A binder at this site must fit a helix and several neighbouring loops at once. The surface mixes hydrocarbon and aromatic side chains with charged groups and backbone amides, so the chemical problem is to cover the greasy parts without stranding polar atoms away from water.

The target is a bacterial protein containing a CMP/dCMP-type deaminase domain, and the binder is a nanobody, numbered sequentially along its chain. Both the structures and the verdicts on binding come from computation, not measurement.

Target sequence: MKIIHKTIRKSYANWNPNPLIRCYHYAAAFDGNKMICFTQNNPIKTHARAYRIGEQFNLPKYKEYPYVHAESHLISKLLDRYNTIDPNWSICVIRINRKGLILGSKPCDNCSKLLKAVGLESVYYSTDDGNFVDSDSNYLILS

Starting nanobody, the first baseline: QVQLVESGGGLVQPGRSLRLSCAASGYLLGLYATAWYRQAPGKQRELVASIVPTGNTDYADSVKGRFTISRDNGKNTVYLQMNSLKPEDTAVYYCNVNQTPYWGQGTQVTVSS

Predicted complex (target, then binder):
């Protein structure tokens, strides 16, 4: 799966473990096999982006806890860059810990609602054993 | 199917060296954290060394300065160079990818005079 391999490689290229950060979340958007956007969680900035997403899509948890999730950051950047979300795009989400292990990254309920609200149905996310699943929970074996 | 094959073990005298190899099918080792573990009889399996896709490595205190983990992405193989071997290093050595529950048969290292 080329999009998953590209997501893993790009995520590790941006992975710089910091003693103060325990989890590193990344999200990438694809048009076919072409990565068109890549984000990570940002513990210092993008608070305003999370808040605007909560306002725009009526997702109150983003307004109450405006944490920077990689998924909402990605949607915000796609809208800034393209003024639209193409339903044929796909999203791949990954979490890496400070030891470099790929761990589960299933979007939280709020981010899942956001992805559905913008019309993205092709969503892939990592599992605690370093594999990936799609949004229908079909297990994807990387080779 | 994912398979991990460890090789390079053997019987050696203290102070000598061995190089272990971990070959994988079903995984591109350059995409995952890969680690060597060892298990001596009657003991729990312990982490020996790890390497992440960025090339960063980490080692158990008992092997620092003596063991080196490395990866050859072209051969899809991870190595453990073990120098200055001690009897305490005697164990079956296993490689593992991303802490998955899939283990190979391991390779026996015996350090004995």
């Amino acid at each position: 799966m080329k999009i998953i391999h590209k997501t893993i490689r790009k995520s590790y290229a941006n992975w710089n473990p910091n003693p103060l950060i325990r989890c590193y979340h990344y999200a990438a958007a694809f048009d076919g096999n072409k990565m068109i956007c890549f984000t990570q969680n940002n513990p210092i900035k993008t608070h305003a982006r999370a808040y605007r997403i909560g306002e725009q899509f009526n997702l109150p948890k983003y307004k109450e806890y405006p944490y920077v999730h990689a998924e909402s950051h990605l949607i915000s950047k796609l809208l800034d860059r393209y003024n639209t979300i193409d339903p044929n795009w796909s999203i791949c989400v990954i979490r890496i810990n400070r030891k470099g292990l790929i761990l589960g990254s299933k979007p939280c309920d709020n981010c899942s609602k956001l992805l559905k609200a913008v019309g993205l149905e092709s969503v892939y996310y990592s599992t605690d054993d370093g594999n990936f699943v799609d949004s229908d929970s079909n297990y994807l074996i990387l080779s | 199917q994912v398979q991990l094959v460890e090789s390079g073990g053997g019987l050696v005298q203290p102070g000598r060296s061995l190089r272990l190899s971990c070959a994988a099918s079903g995984y591109l080792l350059g995409l995952y954290a890969t680690a060597w573990y060892r298990q001596a009889p009657g003991k729990q399996r312990e982490l020996v060394a790890s390497i992440v896709p960025t090339g960063n490595t980490d080692y158990a205190d008992s092997v620092k300065g003596r063991f080196t983990i490395s990866r050859d992405n072209g051969k899809n193989t991870v190595y453990l160079q073990m120098n200055s071997l001690k009897p305490e290093d005697t164990a079956v050595y296993y490689c593992n990818v991303n802490q998955t529950p899939y283990w190979g048969q391991g390779t026996q290292v015996t350090v004995s005079s």

## Trial 1: Position 32

Y32D replaces the binder's CDR1 tyrosine, which rests against target Ile102 and Gly130 and hydrogen-bonds to the Gly130 backbone. Predicted binding is much weaker, and the variant has no reliable pose. A carboxylate is probably costly to bury beside the nonpolar Ile102.

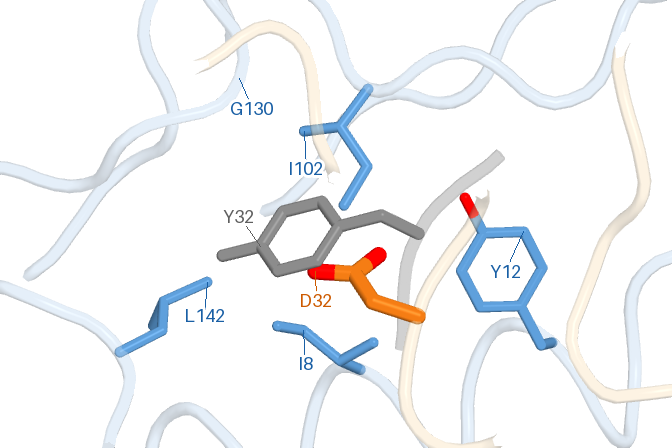
Y32D near target Ile102 and Gly130, with the old side chain gray, the new one orange and target residues blue. Only one of the repeated predictions is pictured each time, with dashes for its possible hydrogen bonds; the text goes by what most predictions agree on, which may be fewer bonds.

## Trial 2: Positions 31 and 98

L31F/N98D alters binder Leu31, which lies on the target helix at His5, Ile8 and Arg9, and CDR3's Asn98, which contacts target Ile102 and hydrogen-bonds to its backbone. Computed binding goes down sharply, leaving the arrangement uncertain. The ring may crowd the helix, or aspartate may miss the amide's donor group; the pair cannot separate these explanations.

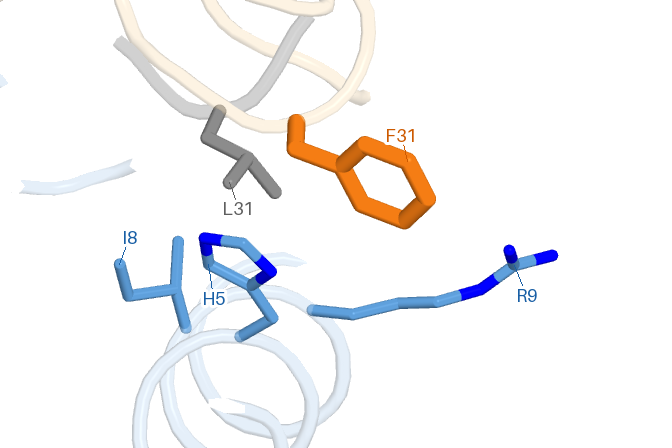
L31F beside target His5, Ile8 and Arg9.

## Trial 3: Positions 31 and 53

L31Y/P53L changes the same helix-facing leucine along with CDR2's Pro53, which sits against target Tyr12. The variant ranks far lower and cannot be placed with confidence. Both replacements are larger, so either could disturb the fit along the helix.

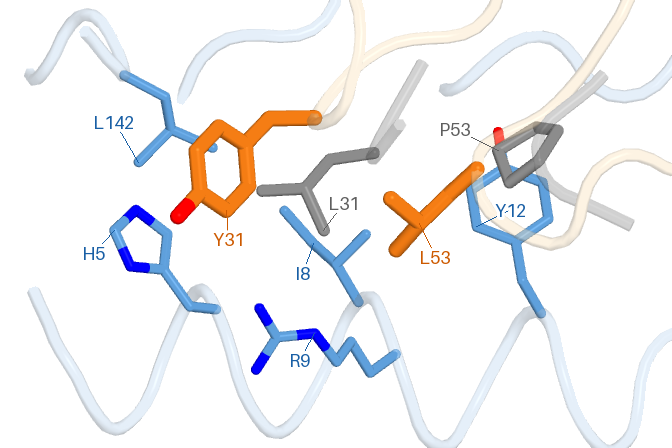
L31Y/P53L with target His5, Ile8, Arg9 and Tyr12.

## Trial 4: Position 53

P53V changes only the proline touching target Tyr12. The predicted effect is strongly negative, with no dependable pose. Valine is also small and nonpolar, which suggests that proline's ring shape or its restraint of the backbone matters.

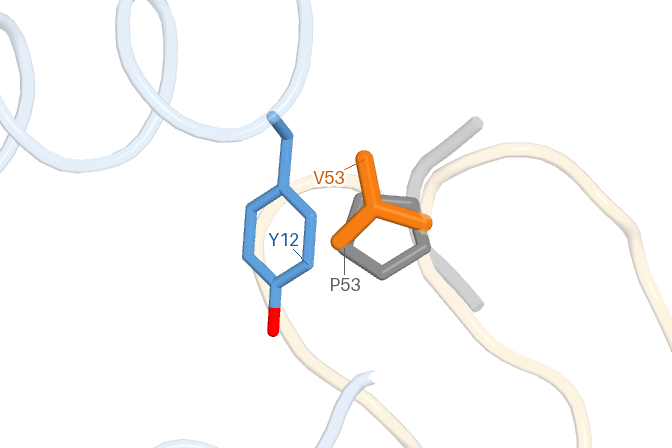
P53V next to target Tyr12.

## Trial 5: Position 99

Q99F swaps the CDR3 glutamine lying against target Leu101 for an aromatic residue. This design is predicted to bind far worse, and its position on the target is unresolved. Phenylalanine might seem a natural partner for leucine, so the contacts offer no clear explanation.

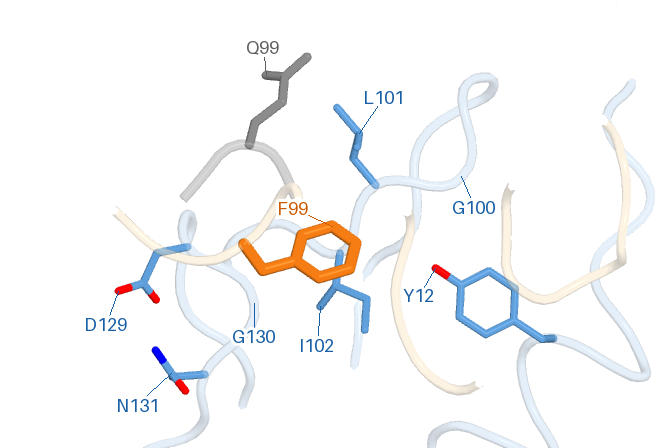
Q99F laid onto the baseline pose, near target Leu101, Ile102 and Asp129.

## Trial 6: Positions 31 and 53

L31M/P53A replaces binder Leu31, on the helix, and Pro53, on target Tyr12, without adding much bulk. Computed binding falls steeply and no convincing complex emerges. Losing proline could be enough, as with P53V, but methionine's share is unknown.

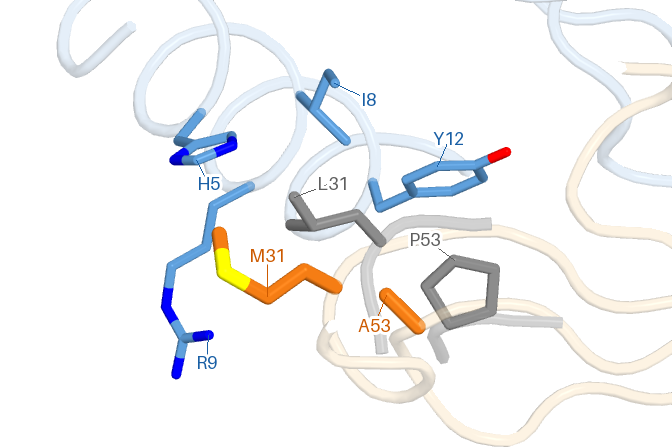
L31M/P53A with target His5, Ile8, Arg9 and Tyr12.

## Trial 7: Positions 31 and 53

L31Y/P53R puts tyrosine at the contact with target His5, Ile8 and Arg9, and arginine at the contact with Tyr12. The pair ranks far below the baseline, without a trustworthy pose. Proline is again lost, and extra bulk or a positive charge near Arg9's helix may add to the cost.

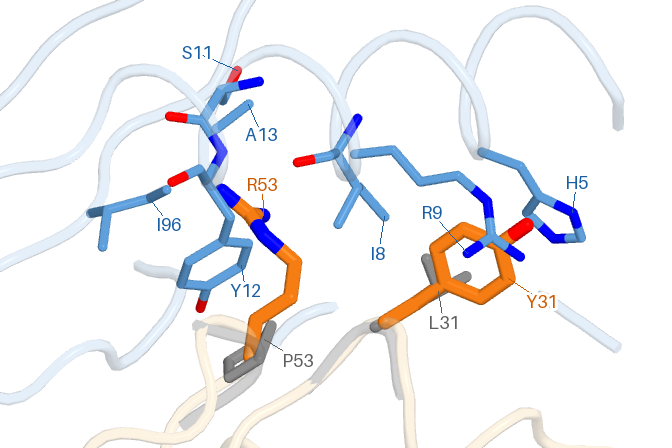
L31Y/P53R laid onto the baseline pose, with target His5, Ile8, Arg9 and Tyr12.

## Trial 8: Position 98

N98S shortens the binder asparagine that hydrogen-bonds to the backbone of target Ile102. Predicted binding is far weaker, and the placement becomes unreliable. Serine remains polar, but its lone hydroxyl probably cannot match the reach and geometry of an amide.

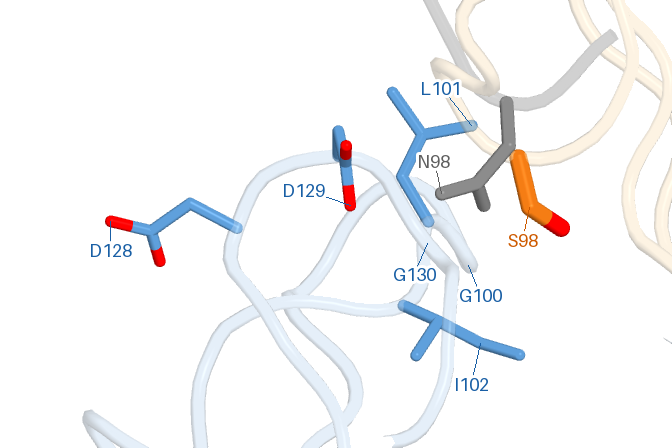
N98S near target Leu101, Ile102 and Asp128 to Gly130.

## Trial 9: Position 33

A33H enlarges a CDR1 alanine that only grazes target Tyr12, Gly100 and Leu101. Computed binding goes up, and this variant becomes the baseline. His33 packs against Leu101, so its ring plausibly fills space that a methyl group leaves empty.

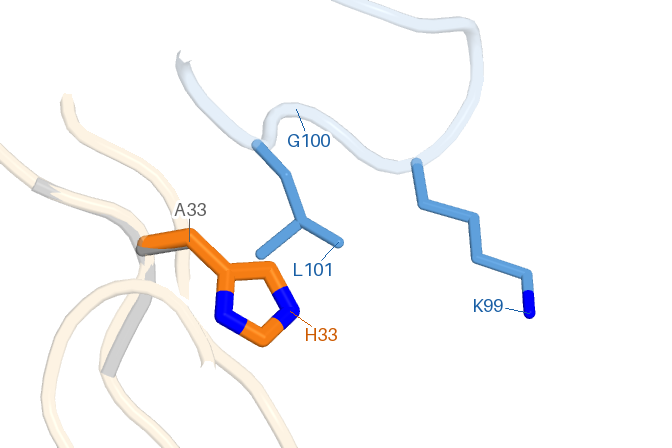
A33H beside target Lys99, Gly100 and Leu101.

## Trial 10: Position 98

N98V replaces the asparagine, which now touches target Leu101 as well as Ile102 and retains its backbone hydrogen bond. The variant ranks much lower, with no settled pose. Valine's side chain cannot hydrogen-bond, and hydrocarbon contact apparently does not compensate.

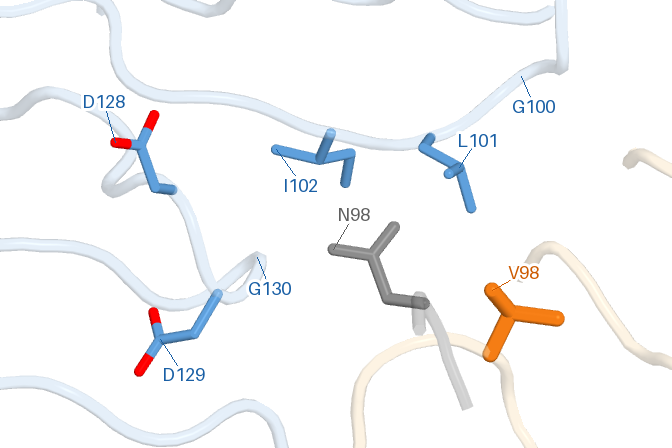
N98V near target Leu101, Ile102 and Asp128 to Gly130.

## Trial 11: Positions 54 and 56

T54N/N56R changes two CDR2 residues: Thr54, which leans on target Tyr12, and Asn56, which has no persistent target contact. The predicted effect is positive, and both changes join His33 in the baseline.

Asn54 keeps the Tyr12 contact and hydrogen-bonds to the backbones of Tyr12 and Trp15. Arg56 reaches target Pro17, while binder Val52 gains contact with Tyr12. The amide seems well suited to the backbone beyond the helix, and arginine's length extends the interface, though neither change can be credited alone.

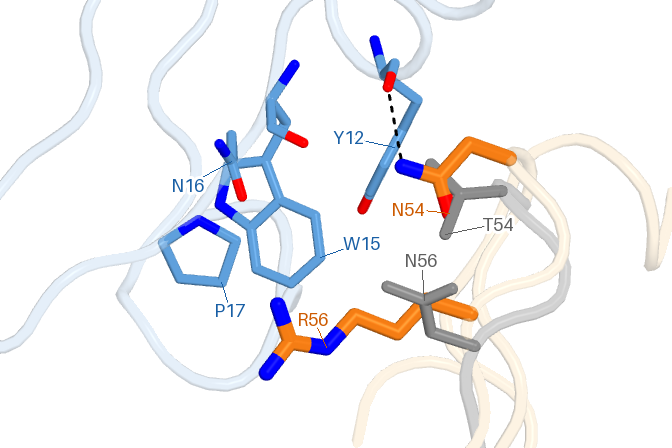
T54N/N56R with target Tyr12, Trp15, Asn16 and Pro17.

## Trial 12: Position 98

N98K puts a long cation in place of the amide that meets target Leu101 and Ile102. Computed binding drops heavily, and no credible pose is found. Although target Asp128 and Asp129 are nearby, any attraction probably fails to replace asparagine's compact fit to the backbone.

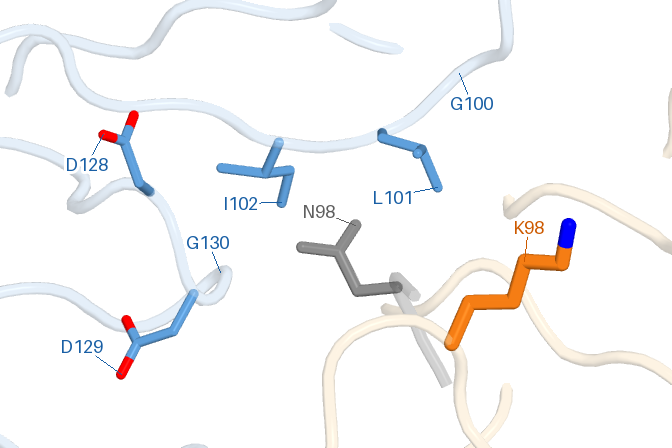
N98K near target Ile102, Asp128 and Asp129.

## Trial 13: Position 32

Y32V removes the binder ring that contacts target Ile102 and Gly130, along with its hydrogen bond to the Gly130 backbone. The variant is predicted to bind better, and Val32 is carried forward.

Valine itself only brushes Ile102. Binder Tyr27, however, moves its hydrogen bond from the backbone of target Asp129 to that of Gly130 and gains packing on Ile141 and Leu142. The smaller residue probably lets Tyr27 settle in. Since Tyr32 is dispensable here, the earlier result with Y32D more likely reflects aspartate's charge than the missing ring.

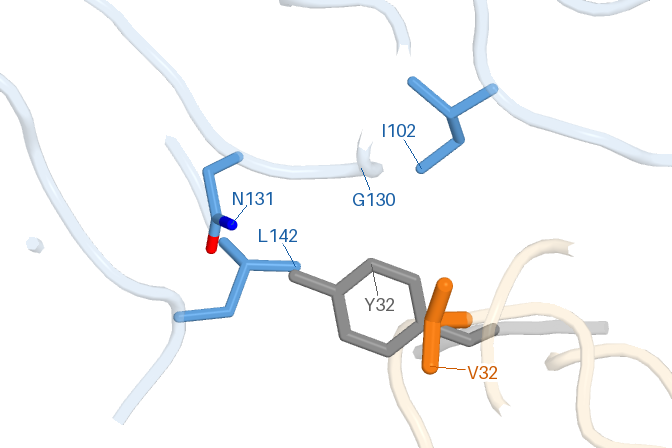
Y32V with target Ile102, Gly130, Asn131 and Leu142.

## Trial 14: Positions 27 and 31

Y27F/L31G removes the hydroxyl from binder Tyr27, which bonds to target Gly130 and packs on Ile141 and Leu142, and strips Leu31 of its helix-facing side chain. The predicted effect is severely negative, and the binding mode is uncertain. Either the lost hydrogen bond or the lost packing could be responsible.

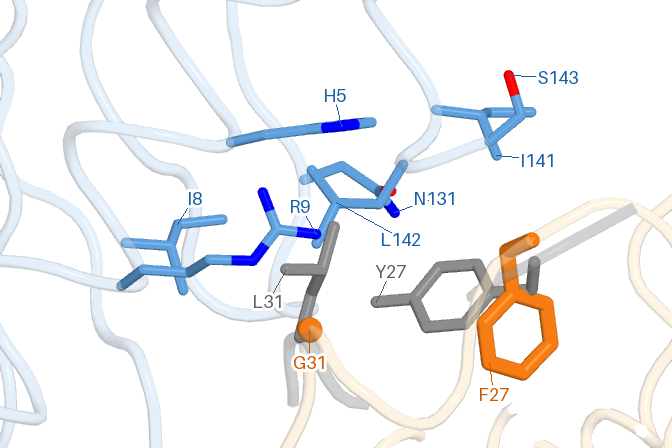
Y27F/L31G laid onto the baseline pose, with target His5, Ile8, Arg9, Ile141 and Leu142.

## Trial 15: Position 52

V52S makes a polar residue of the CDR2 valine resting on target Tyr12. Predicted binding is much weaker, with no well-defined complex. A small hydroxyl group probably covers the aromatic ring less well than valine's methyl groups do.

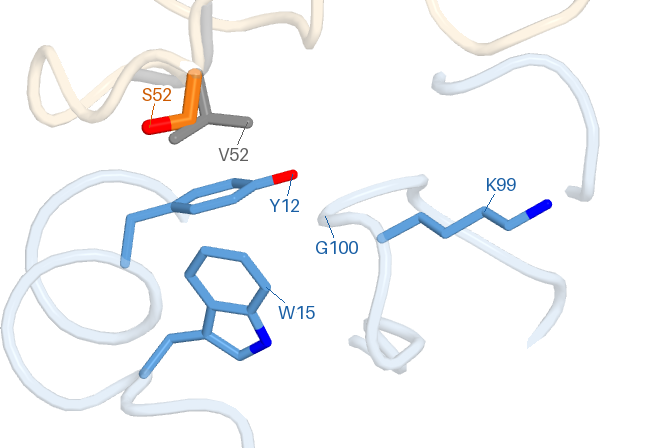
V52S laid onto the baseline pose, near target Tyr12 and Trp15.

## Trial 16: Positions 31 and 98

L31M/N98G changes Leu31, still on target His5, Ile8 and Arg9, and Asn98, which now touches Leu101, Ile102, Asp129 and Gly130 and hydrogen-bonds to the Ile102 and Asp128 backbones. The pair ranks far lower, so the baseline stands.

Met31 keeps His5 and Ile8 but loses Arg9. Gly98 makes only glancing contact with Asp129 and Gly130, and binder Thr100 loses its packing on Asp129. The missing amide is a likely cause, given the other changes at 98, although methionine may contribute.

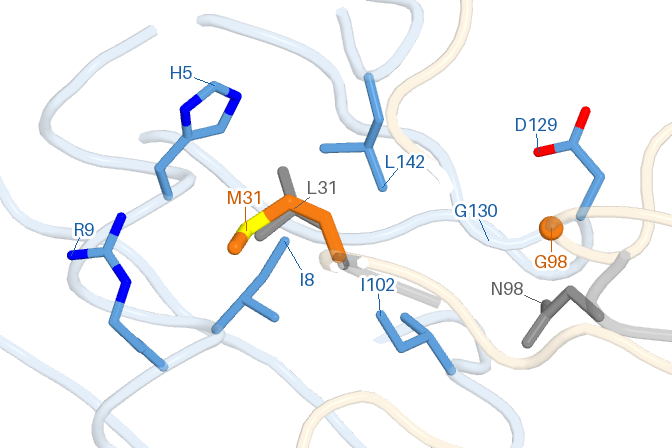
L31M/N98G with target His5, Ile8, Arg9, Ile102, Asp129 and Gly130.

## What the site asks of a binder

The best design comes from trial 13 and carries Y32V/A33H/T54N/N56R. It is predicted to bind far better than the starting nanobody, with a confidently modelled interface.

Final sequence: QVQLVESGGGLVQPGRSLRLSCAASGYLLGLVHTAWYRQAPGKQRELVASIVPNGRTDYADSVKGRFTISRDNGKNTVYLQMNSLKPEDTAVYYCNVNQTPYWGQGTQVTVSS

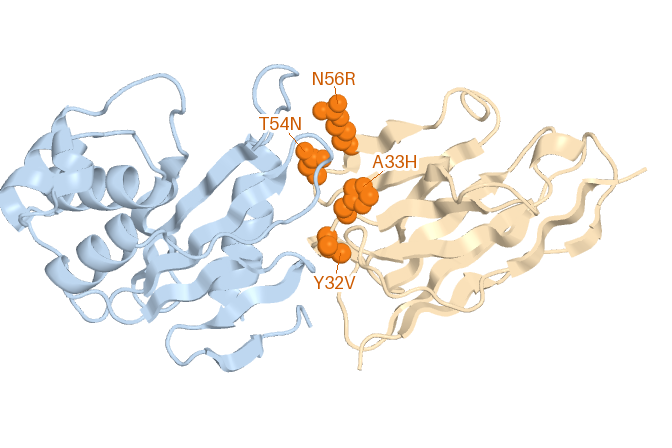
The final complex, with the target pale blue, the binder pale orange and side chains that differ from the start as orange spheres.

Along the target helix, the predictions favor compact nonpolar residues: binder Val52 and Pro53 against Tyr12, and Leu31 against His5, Ile8 and Arg9. Every variant replacing Leu31 ranks far lower, but each includes a second change, so its importance is less certain. Beyond the helix, Asn54 and Arg56 are favored as a pair, the first bonding to the Tyr12 backbone and the second, in the final model, covering Trp15 and Pro17.

At the target loops, the clearest preference is for binder Asn98, whose amide suits the Ile102 and Asp128 backbones. His33 covers target Gly100 and Leu101, with binder Gln99 also on Leu101 and Thr100 on Asp129. A small nonpolar residue at 32 appears to leave room for Tyr27 to reach target Gly130, Ile141 and Leu142. Binder Val2 and Leu28, neither of them varied, complete that edge at Ile141 to Ser143.

The predictions argue against aspartate at 32, serine at 52, phenylalanine at 99, and replacing Pro53 or Asn98. They favor keeping those close fits and hydrogen bonds to the target backbone, while adding contact where the binder has little.